# Editing a nanobody against HlyU

The target is the transcriptional activator HlyU from a Gammaproteobacteria bacterium.

Target sequence: MSFLKNLFGSGRAKVNKKEAVTYKGFAIQPCPKNVAHGWTTEAVITFERDGQTQTHRFIRADISFSREDAVDLTLNKVQTMIDSMGEKSFRD

Starting nanobody, numbered sequentially along the chain: QVQLVESGGGSVQAGGSLRLSCAASGSTFSIVSMGWYRQAPGKQRELVAAINSSGKTKYADFVKGRFTISRDNAKNTVYLQMNSLKPEDTAVYYCKALVLLRGPRPEYADYWGQGTQVTVSS

A model of the two together, with the target as the first chain:
């Protein structure tokens, strides 16, 4: 999707909509990039706060050797963060 | 910024061993993965071995169990233990690190070492 290119710079992120998950009111779209030695741990997270759509970038240092593993790891880490901190995860 | 310093190259007879080291230094980054590449004269640079932050490894087919990549997280250092060396292993060996730069906009970045020569004589 073109808006993901804008969030992650000029490169092309490969997005599979089937991998998107809604979790506790947060829409999680994994978007791993193929880099040296594997696939990144990246997602775009959207949710509603005070009538406004919030969009935030999730990025971590972990890397997986397969794209499928990167998606699974990314979803797990985002869900764990949401369970710990909720909307506080995305302040600033 | 991040700097990579390689060491441990040199000359050895066929069947011998060498241990390469690559230390990453700098501030404001997390190591995502580190790996070794090699380039012989007239050939393309090729992956030898890589290790990610969780300790998982990947080896090129030509390694066939002769090389072992390992990592010392406390020192941000990756090692390549090279056993049963063959003349066809002669190449410049390069360390590559993929890092996540800390800051207001974290980004992935690649860094290369300057290379270390490995020469295997028959």
């Amino acid at each position: 999707m073109s808006f993901l290119k804008n969030l992650f710079g000029s490169g092309r992120a490969k997005v599979n909509k089937k991998e998107a998950v809604t979790y506790k009111g947060f829409a999680i779209q994994p978007c791993p990039k193929n880099v040296a030695h594997g696939w990144t741990t990246e997602a775009v997270i959207t949710f509603e706060r005070d009538g406004q759509t919030q969009t935030h970038r999730f990025i971590r240092a972990d890397i997986s050797f397969s794209r499928e593993d990167a998606v699974d790891l990314t979803l797990n880490k985002v869900q764990t963060m949401i369970d710990s901190m909720g909307e506080k995860s995305f302040r600033d | 910024q991040v700097q990579l310093v390689e060491s441990g190259g040199g000359s050895v007879q066929a069947g011998g061993s060498l241990r390469l080291s690559c230390a990453a230094s700098g501030s404001t980054f997390s190591i995502v993965s580190m790996g070794w590449y090699r380039q012989a004269p007239g050939k393309q640079r090729e992956l030898v071995a890589a290790i990610n932050s969780s300790g998982k490894t990947k080896y090129a087919d030509f390694v066939k169990g002769r090389f072992t990549i390992s990592r010392d997280n406390a020192k941000n250092t990756v090692y390549l233990q090279m056993n049963s060396l063959k003349p066809e292993d002669t190449a410049v060996y390069y360390c590559k690190a993929l890092v996540l730069l800390r800051g207001p906009r974290p980004e992935y970045a690649d860094y290369w070492g300057q290379g270390t020569q490995v020469t295997v004589s028959s």

All structures and binding effects described here were predicted by computation, and none was measured.

## Step 1: Lys56Ser

Lys56, in the nanobody's CDR2 loop, rested against the target's Phe65. With serine there, predicted affinity was essentially unchanged. Serine kept the contact, suggesting that lysine's length and charge added little. The edit was not kept.

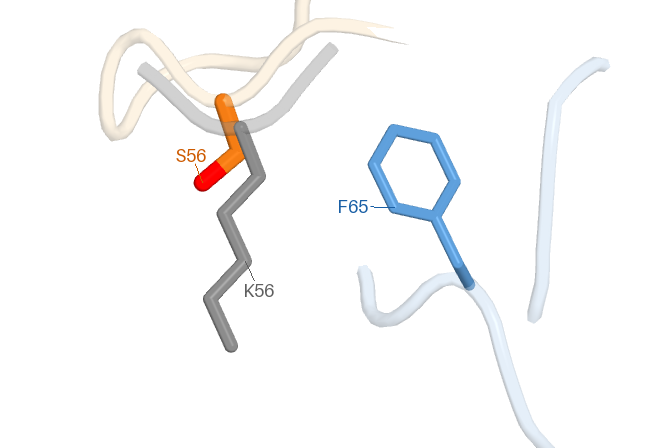
Lys56Ser beside the target's Phe65, with the old side chain in gray, the new one in orange and target residues in blue. These views use one predicted model apiece and draw its polar contacts as dashes; the text counts only contacts that most of the models share.

## Step 2: Thr57Val

The neighboring CDR2 residue, Thr57, only grazed the target's Phe65. Changing it to valine left computed binding about level, so threonine stayed. The similarly shaped valine was just as peripheral.

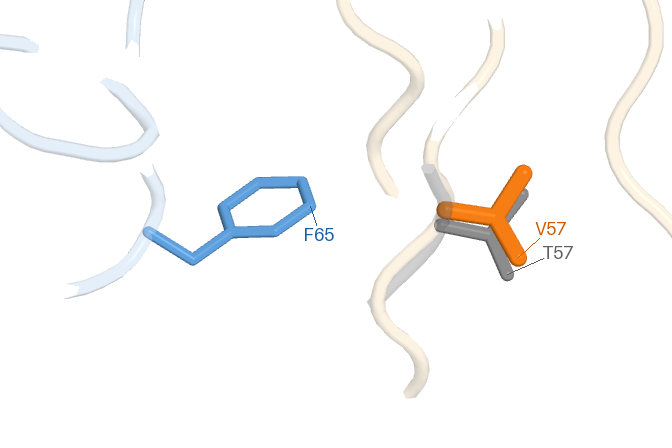
Thr57Val near the target's Phe65.

## Step 3: Pro106Asn

Pro106, in CDR3, lay against the target's Ile59 and made a backbone hydrogen bond to its Arg57. Asparagine weakened the modelled interaction and was dropped. The complex could not be placed reliably, but proline's ring may have steadied the loop while offering Ile59 a nonpolar surface.

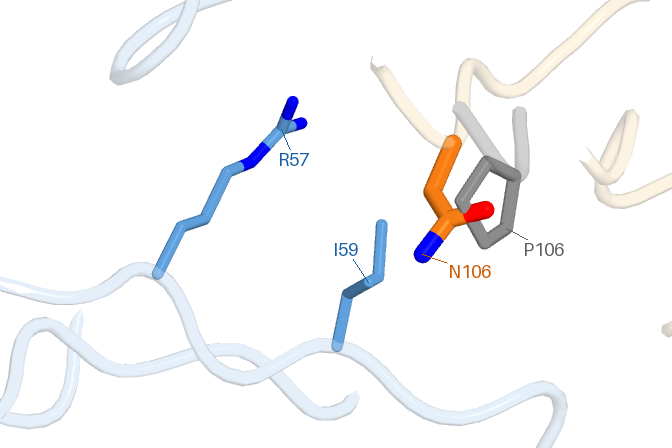
Pro106Asn with the target's Arg57 and Ile59.

## Step 4: Val32Pro

In CDR1, Val32 touched the target's Ala61 and Ile63. Replacing it with proline made no real difference to predicted affinity. Proline, also compact and nonpolar, held both contacts, and the binder's Leu98 now reached Ile63. Valine remained.

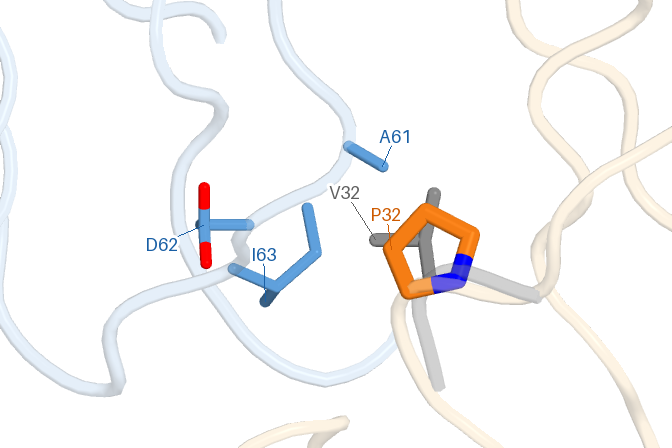
Val32Pro with the target's Ala61, Asp62 and Ile63.

## Step 5: Asn52Phe

Asn52, in CDR2, sat against the target's Ile63 and hydrogen-bonded to its backbone. Computed binding went down with phenylalanine, and the edit was discarded. No dependable pose emerged, though a broad, rigid ring may have been hard to fit here.

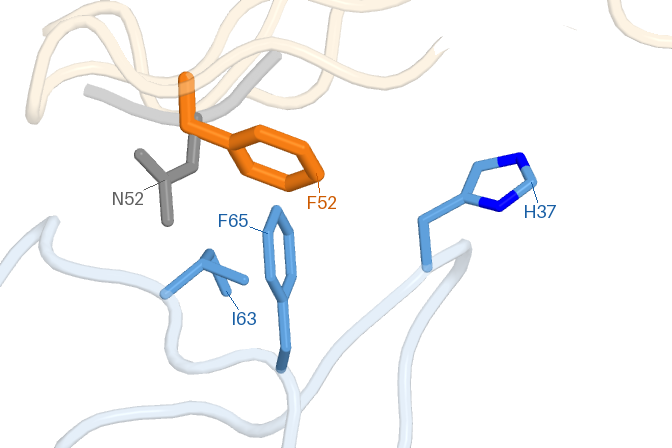
Asn52Phe among the target's His37, Ile63 and Phe65.

## Step 6: Leu100Asn

CDR3's Leu100 lay across the target's Ile59, Arg60 and Ala61. When it became asparagine, predicted affinity decreased. The binding geometry was uncertain, but a polar amide is plausibly a poor cover for this largely nonpolar patch. Leucine stayed.

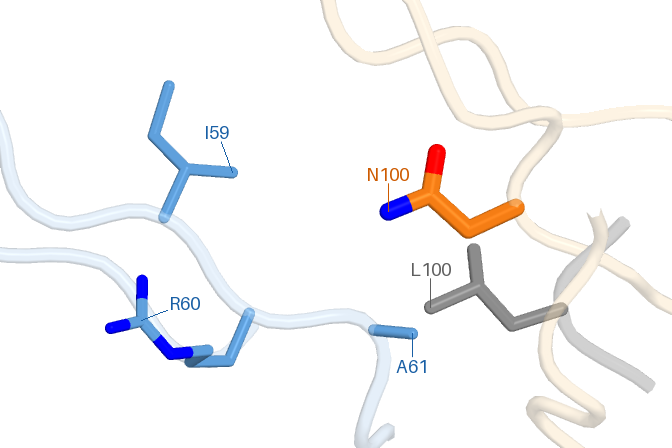
Leu100Asn with the target's Ile59, Arg60 and Ala61.

## Step 7: Leu100Ile

The same leucine, spanning the target's Ile59 to Ala61, was next changed to isoleucine. The modelled interaction got weaker, again without a trustworthy pose, and the edit was set aside. Isoleucine is just as greasy but branches closer to the backbone, so shape probably mattered as well as hydrophobicity.

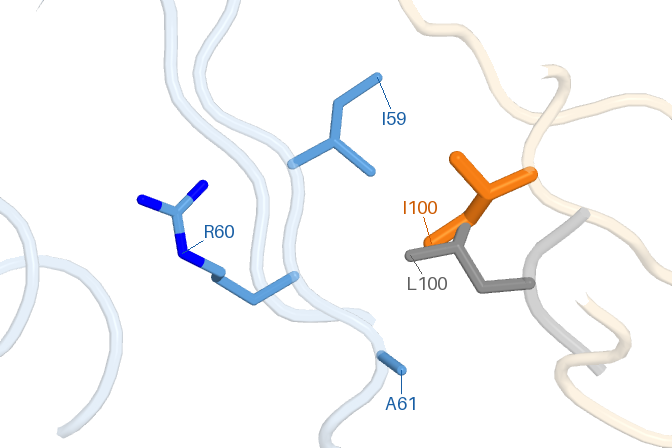
Leu100Ile with the target's Ile59, Arg60 and Ala61.

## Step 8: Leu98Val

Leu98, in CDR3, leaned on the target's Val35. Shortening it to valine increased predicted affinity, making this the best design so far.

Val98 met the target's Ala36 instead. Elsewhere, the binder's Val32 reached Asp62, its Ser53 hydrogen-bonded to Asp62, and its Tyr108 gained a hydrogen bond to the Thr41 backbone, while Asn52 stopped packing against Ile63. The smaller side chain may have let the nanobody settle into a better fit.

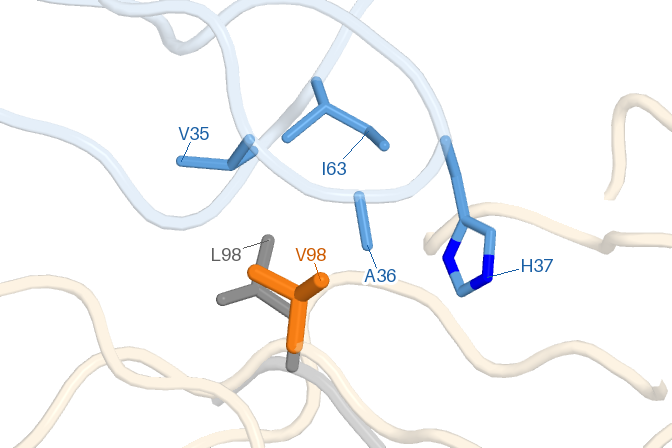
Leu98Val with the target's Val35, Ala36, His37 and Ile63.

## Step 9: Pro106Gly

With Val98 carried forward, the binder's Pro106, partner of the target's Arg57 and Ile59, became glycine. Computed binding fell sharply, so proline was retained. The variant had no reliable pose. Like asparagine, glycine lacks proline's rigidity and nonpolar ring, and it probably loosened the loop even more.

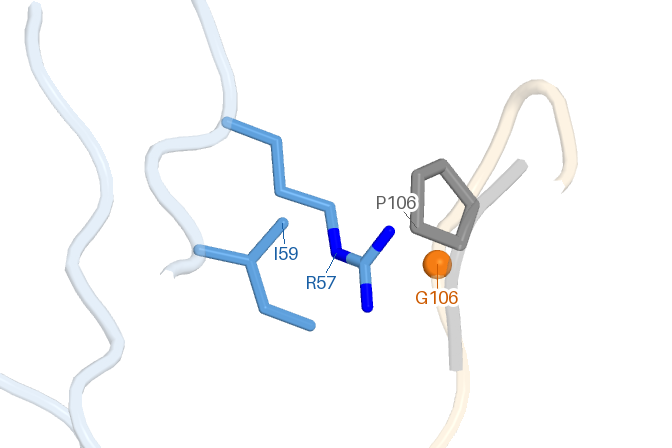
Pro106Gly laid onto the earlier design's pose, with the target's Arg57 and Ile59.

## Step 10: Val98Trp

The binder's Val98, in contact with the target's Ala36, was swapped for tryptophan. The modelled interaction became much weaker, and valine stayed. No convincing arrangement was found, but the trend from valine through leucine to tryptophan suggested limited room.

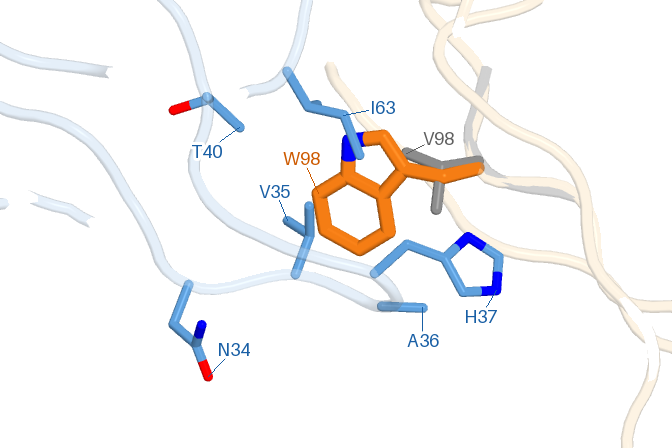
Val98Trp laid onto the earlier design's pose, near the target's Asn34 to His37, Thr40 and Ile63.

## Step 11: Lys96Arg

Lys96, in CDR3, also touched the target's Ala36. Arginine left predicted affinity about where it was and was not adopted. It preserved both the contact and the positive charge, so the two long side chains seemed interchangeable.

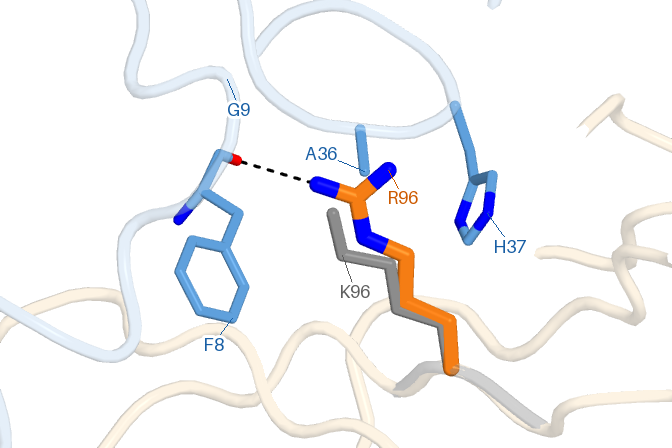
Lys96Arg, with the old binder laid onto the new pose, near the target's Phe8, Gly9, Ala36 and His37.

## Step 12: Arg105Leu

CDR3's Arg105 sat close to the target's Arg57, a pairing of like charges. On changing it to leucine, computed binding went down. Leu105 made no lasting contact with the target. Removing a repulsion would ordinarily help, so the contacts did not explain the result. Arginine stayed.

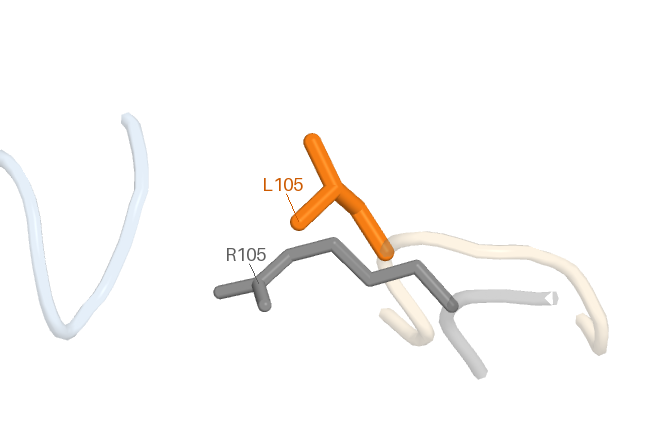
Arg105Leu, with the old binder laid onto the new pose and no target residue near enough to draw.

## Step 13: Asn52Ile

In the best design so far, the binder's Asn52 offered only its hydrogen bond to the target's Ile63 backbone. Isoleucine made the modelled interaction stronger, and the edit joined Val98.

The hydrogen bond was gone, but Ile52 nestled against the target's Ile63, Ser64 and Phe65. Nonpolar packing apparently repaid the loss. Since phenylalanine had lowered computed binding, albeit before Leu98Val, a compact shape probably counted too.

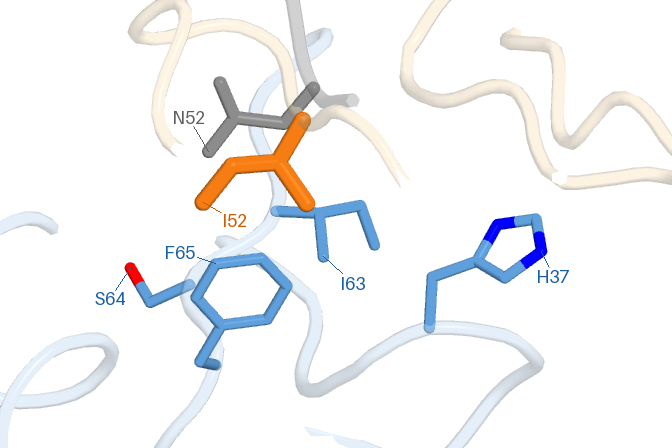
Asn52Ile with the target's His37, Ile63, Ser64 and Phe65.

## Step 14: Tyr108Ala

CDR3's Tyr108 contacted the target's Thr40, Glu42 and Ile59 and hydrogen-bonded to the backbone of Thr41, Arg60 and Asp62. With alanine, predicted affinity decreased steeply, and the edit was rejected. Ala108 merely brushed the target's Lys33, Thr40 and Ile59. A methyl group presumably could replace neither the ring's broad surface nor the hydrogen bonding.

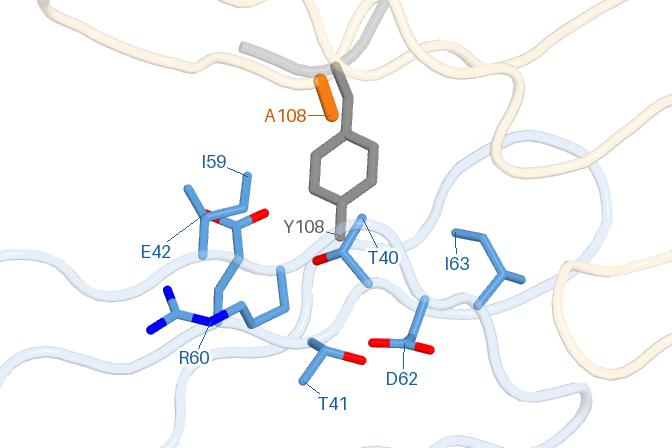
Tyr108Ala with the target's Thr40 to Glu42, Ile59, Arg60, Asp62 and Ile63.

## Step 15: Val32Ala

By now the binder's Val32 touched the target's Ala61, Asp62 and Ile63. Computed binding went up when it was trimmed to alanine, which was carried forward with Ile52 and Val98.

Ala32 kept Ala61 and Ile63 but let go of Asp62. The binder's Ser33 and Tyr108 both gained contact with Ile63, although Tyr108 lost its hydrogen bond to Thr41. Less bulk may have let these residues close around Ile63, which would also fit the earlier neutral result with proline, a residue near valine in size.

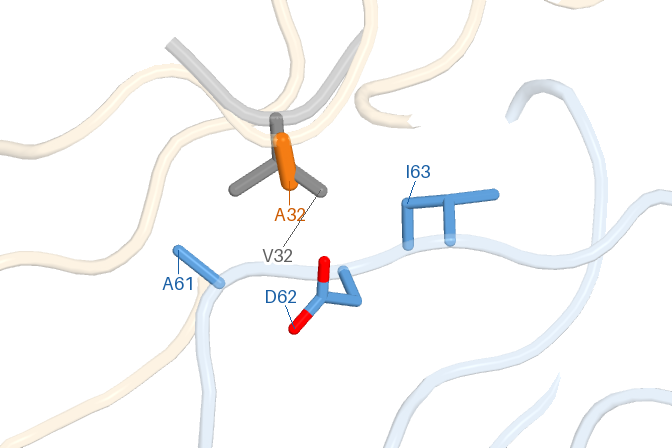
Val32Ala with the target's Ala61, Asp62 and Ile63.

## Step 16: Glu107Tyr

Glu107, in CDR3, formed a salt bridge with the target's Arg57. Substituting tyrosine scarcely moved predicted affinity, so glutamate remained. Tyr107 lost the bridge and only skimmed the target's Ile59. The charge pair may have contributed little, as is common when water competes for both partners.

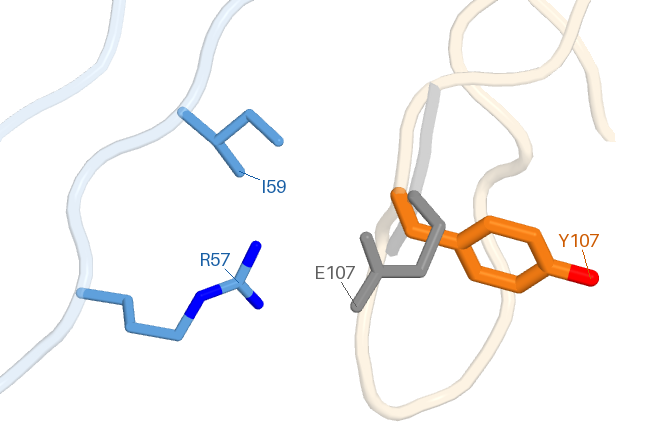
Glu107Tyr with the target's Arg57 and Ile59.

## Step 17: Ile52Arg

The binder's Ile52, lying along the target's Ile63, Ser64 and Phe65, was changed to arginine. The modelled interaction weakened greatly, and isoleucine was kept.

Arg52 still touched Ile63 and Phe65 and added a hydrogen bond to the target's His37 backbone. However, the binder's Ser33 lost Ile63, and its Ser53 lost the hydrogen bond to Asp62. A long, charged side chain probably suited this nonpolar spot poorly and displaced its neighbors.

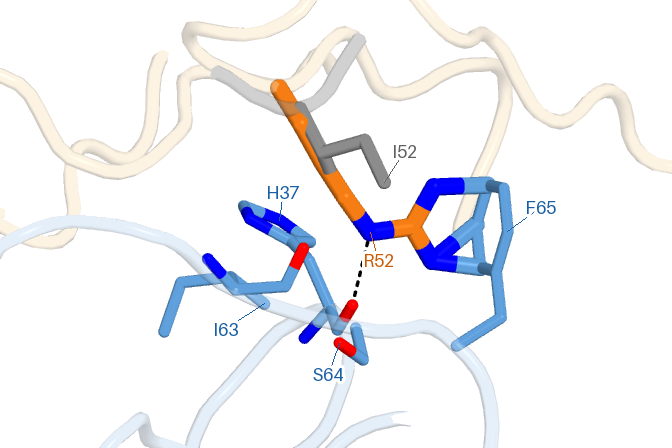
Ile52Arg with the target's His37, Ile63, Ser64 and Phe65.

## Step 18: Met34Leu

Met34, in CDR1, had only a glancing contact with the target's His37. Computed binding held about steady with leucine, and the edit was not kept. Leu34 was equally marginal, and although the binder's Ala32 picked up Asp62, that brought no evident benefit.

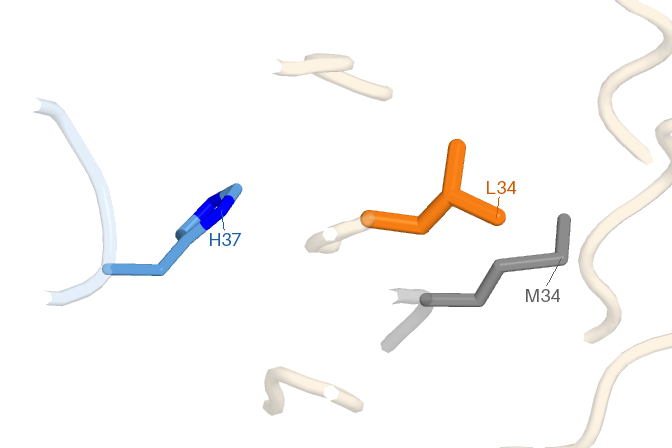
Met34Leu near the target's His37.

## What HlyU wants from a binder

The best design overall came from step 15 and combined Val32Ala, Asn52Ile and Leu98Val. Its predicted affinity was far higher than the starting nanobody's, and its interface was modelled with confidence.

Final sequence: QVQLVESGGGSVQAGGSLRLSCAASGSTFSIASMGWYRQAPGKQRELVAAIISSGKTKYADFVKGRFTISRDNAKNTVYLQMNSLKPEDTAVYYCKAVVLLRGPRPEYADYWGQGTQVTVSS

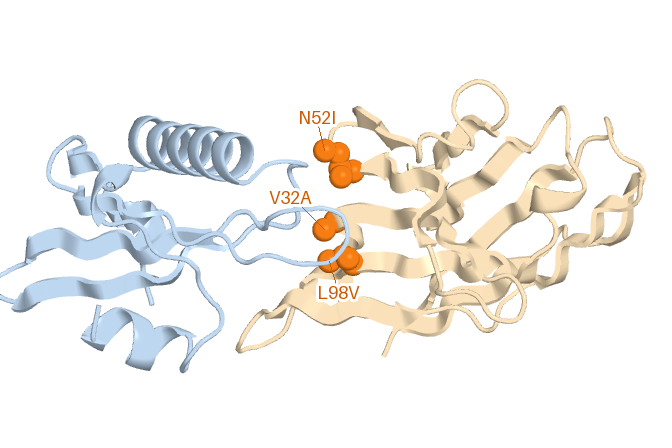
The final complex, with the target in pale blue, the binder in pale orange and side chains that differ from the start as orange spheres.

The predictions favor a close, mostly nonpolar fit along the target's Ile59 to Phe65, with CDR3 carrying much of the interface. On the binder, they favor tyrosine at 108 for broad packing and backbone hydrogen bonds, leucine at 100 over Ile59 to Ala61, and a rigid proline at 106 beside Arg57 and Ile59. Modest size is preferred elsewhere: alanine at 32 and isoleucine at 52 against the target's Ile63, and valine at 98 against its Ala36. The binder's Ser33, Tyr37 and Ala50 surround the target's His37, and its Ser53 hydrogen-bonds to Asp62, but these were never edited.

The predictions argue against bulky rings at binder positions 52 and 98, arginine at 52, asparagine or even isoleucine at 100, a more flexible residue at 106 and alanine at 108. They also favor arginine over leucine at 105, for unclear reasons. Positions 34, 56, 57, 96 and 107 each tolerated the one substitution tried, with little change in computed binding.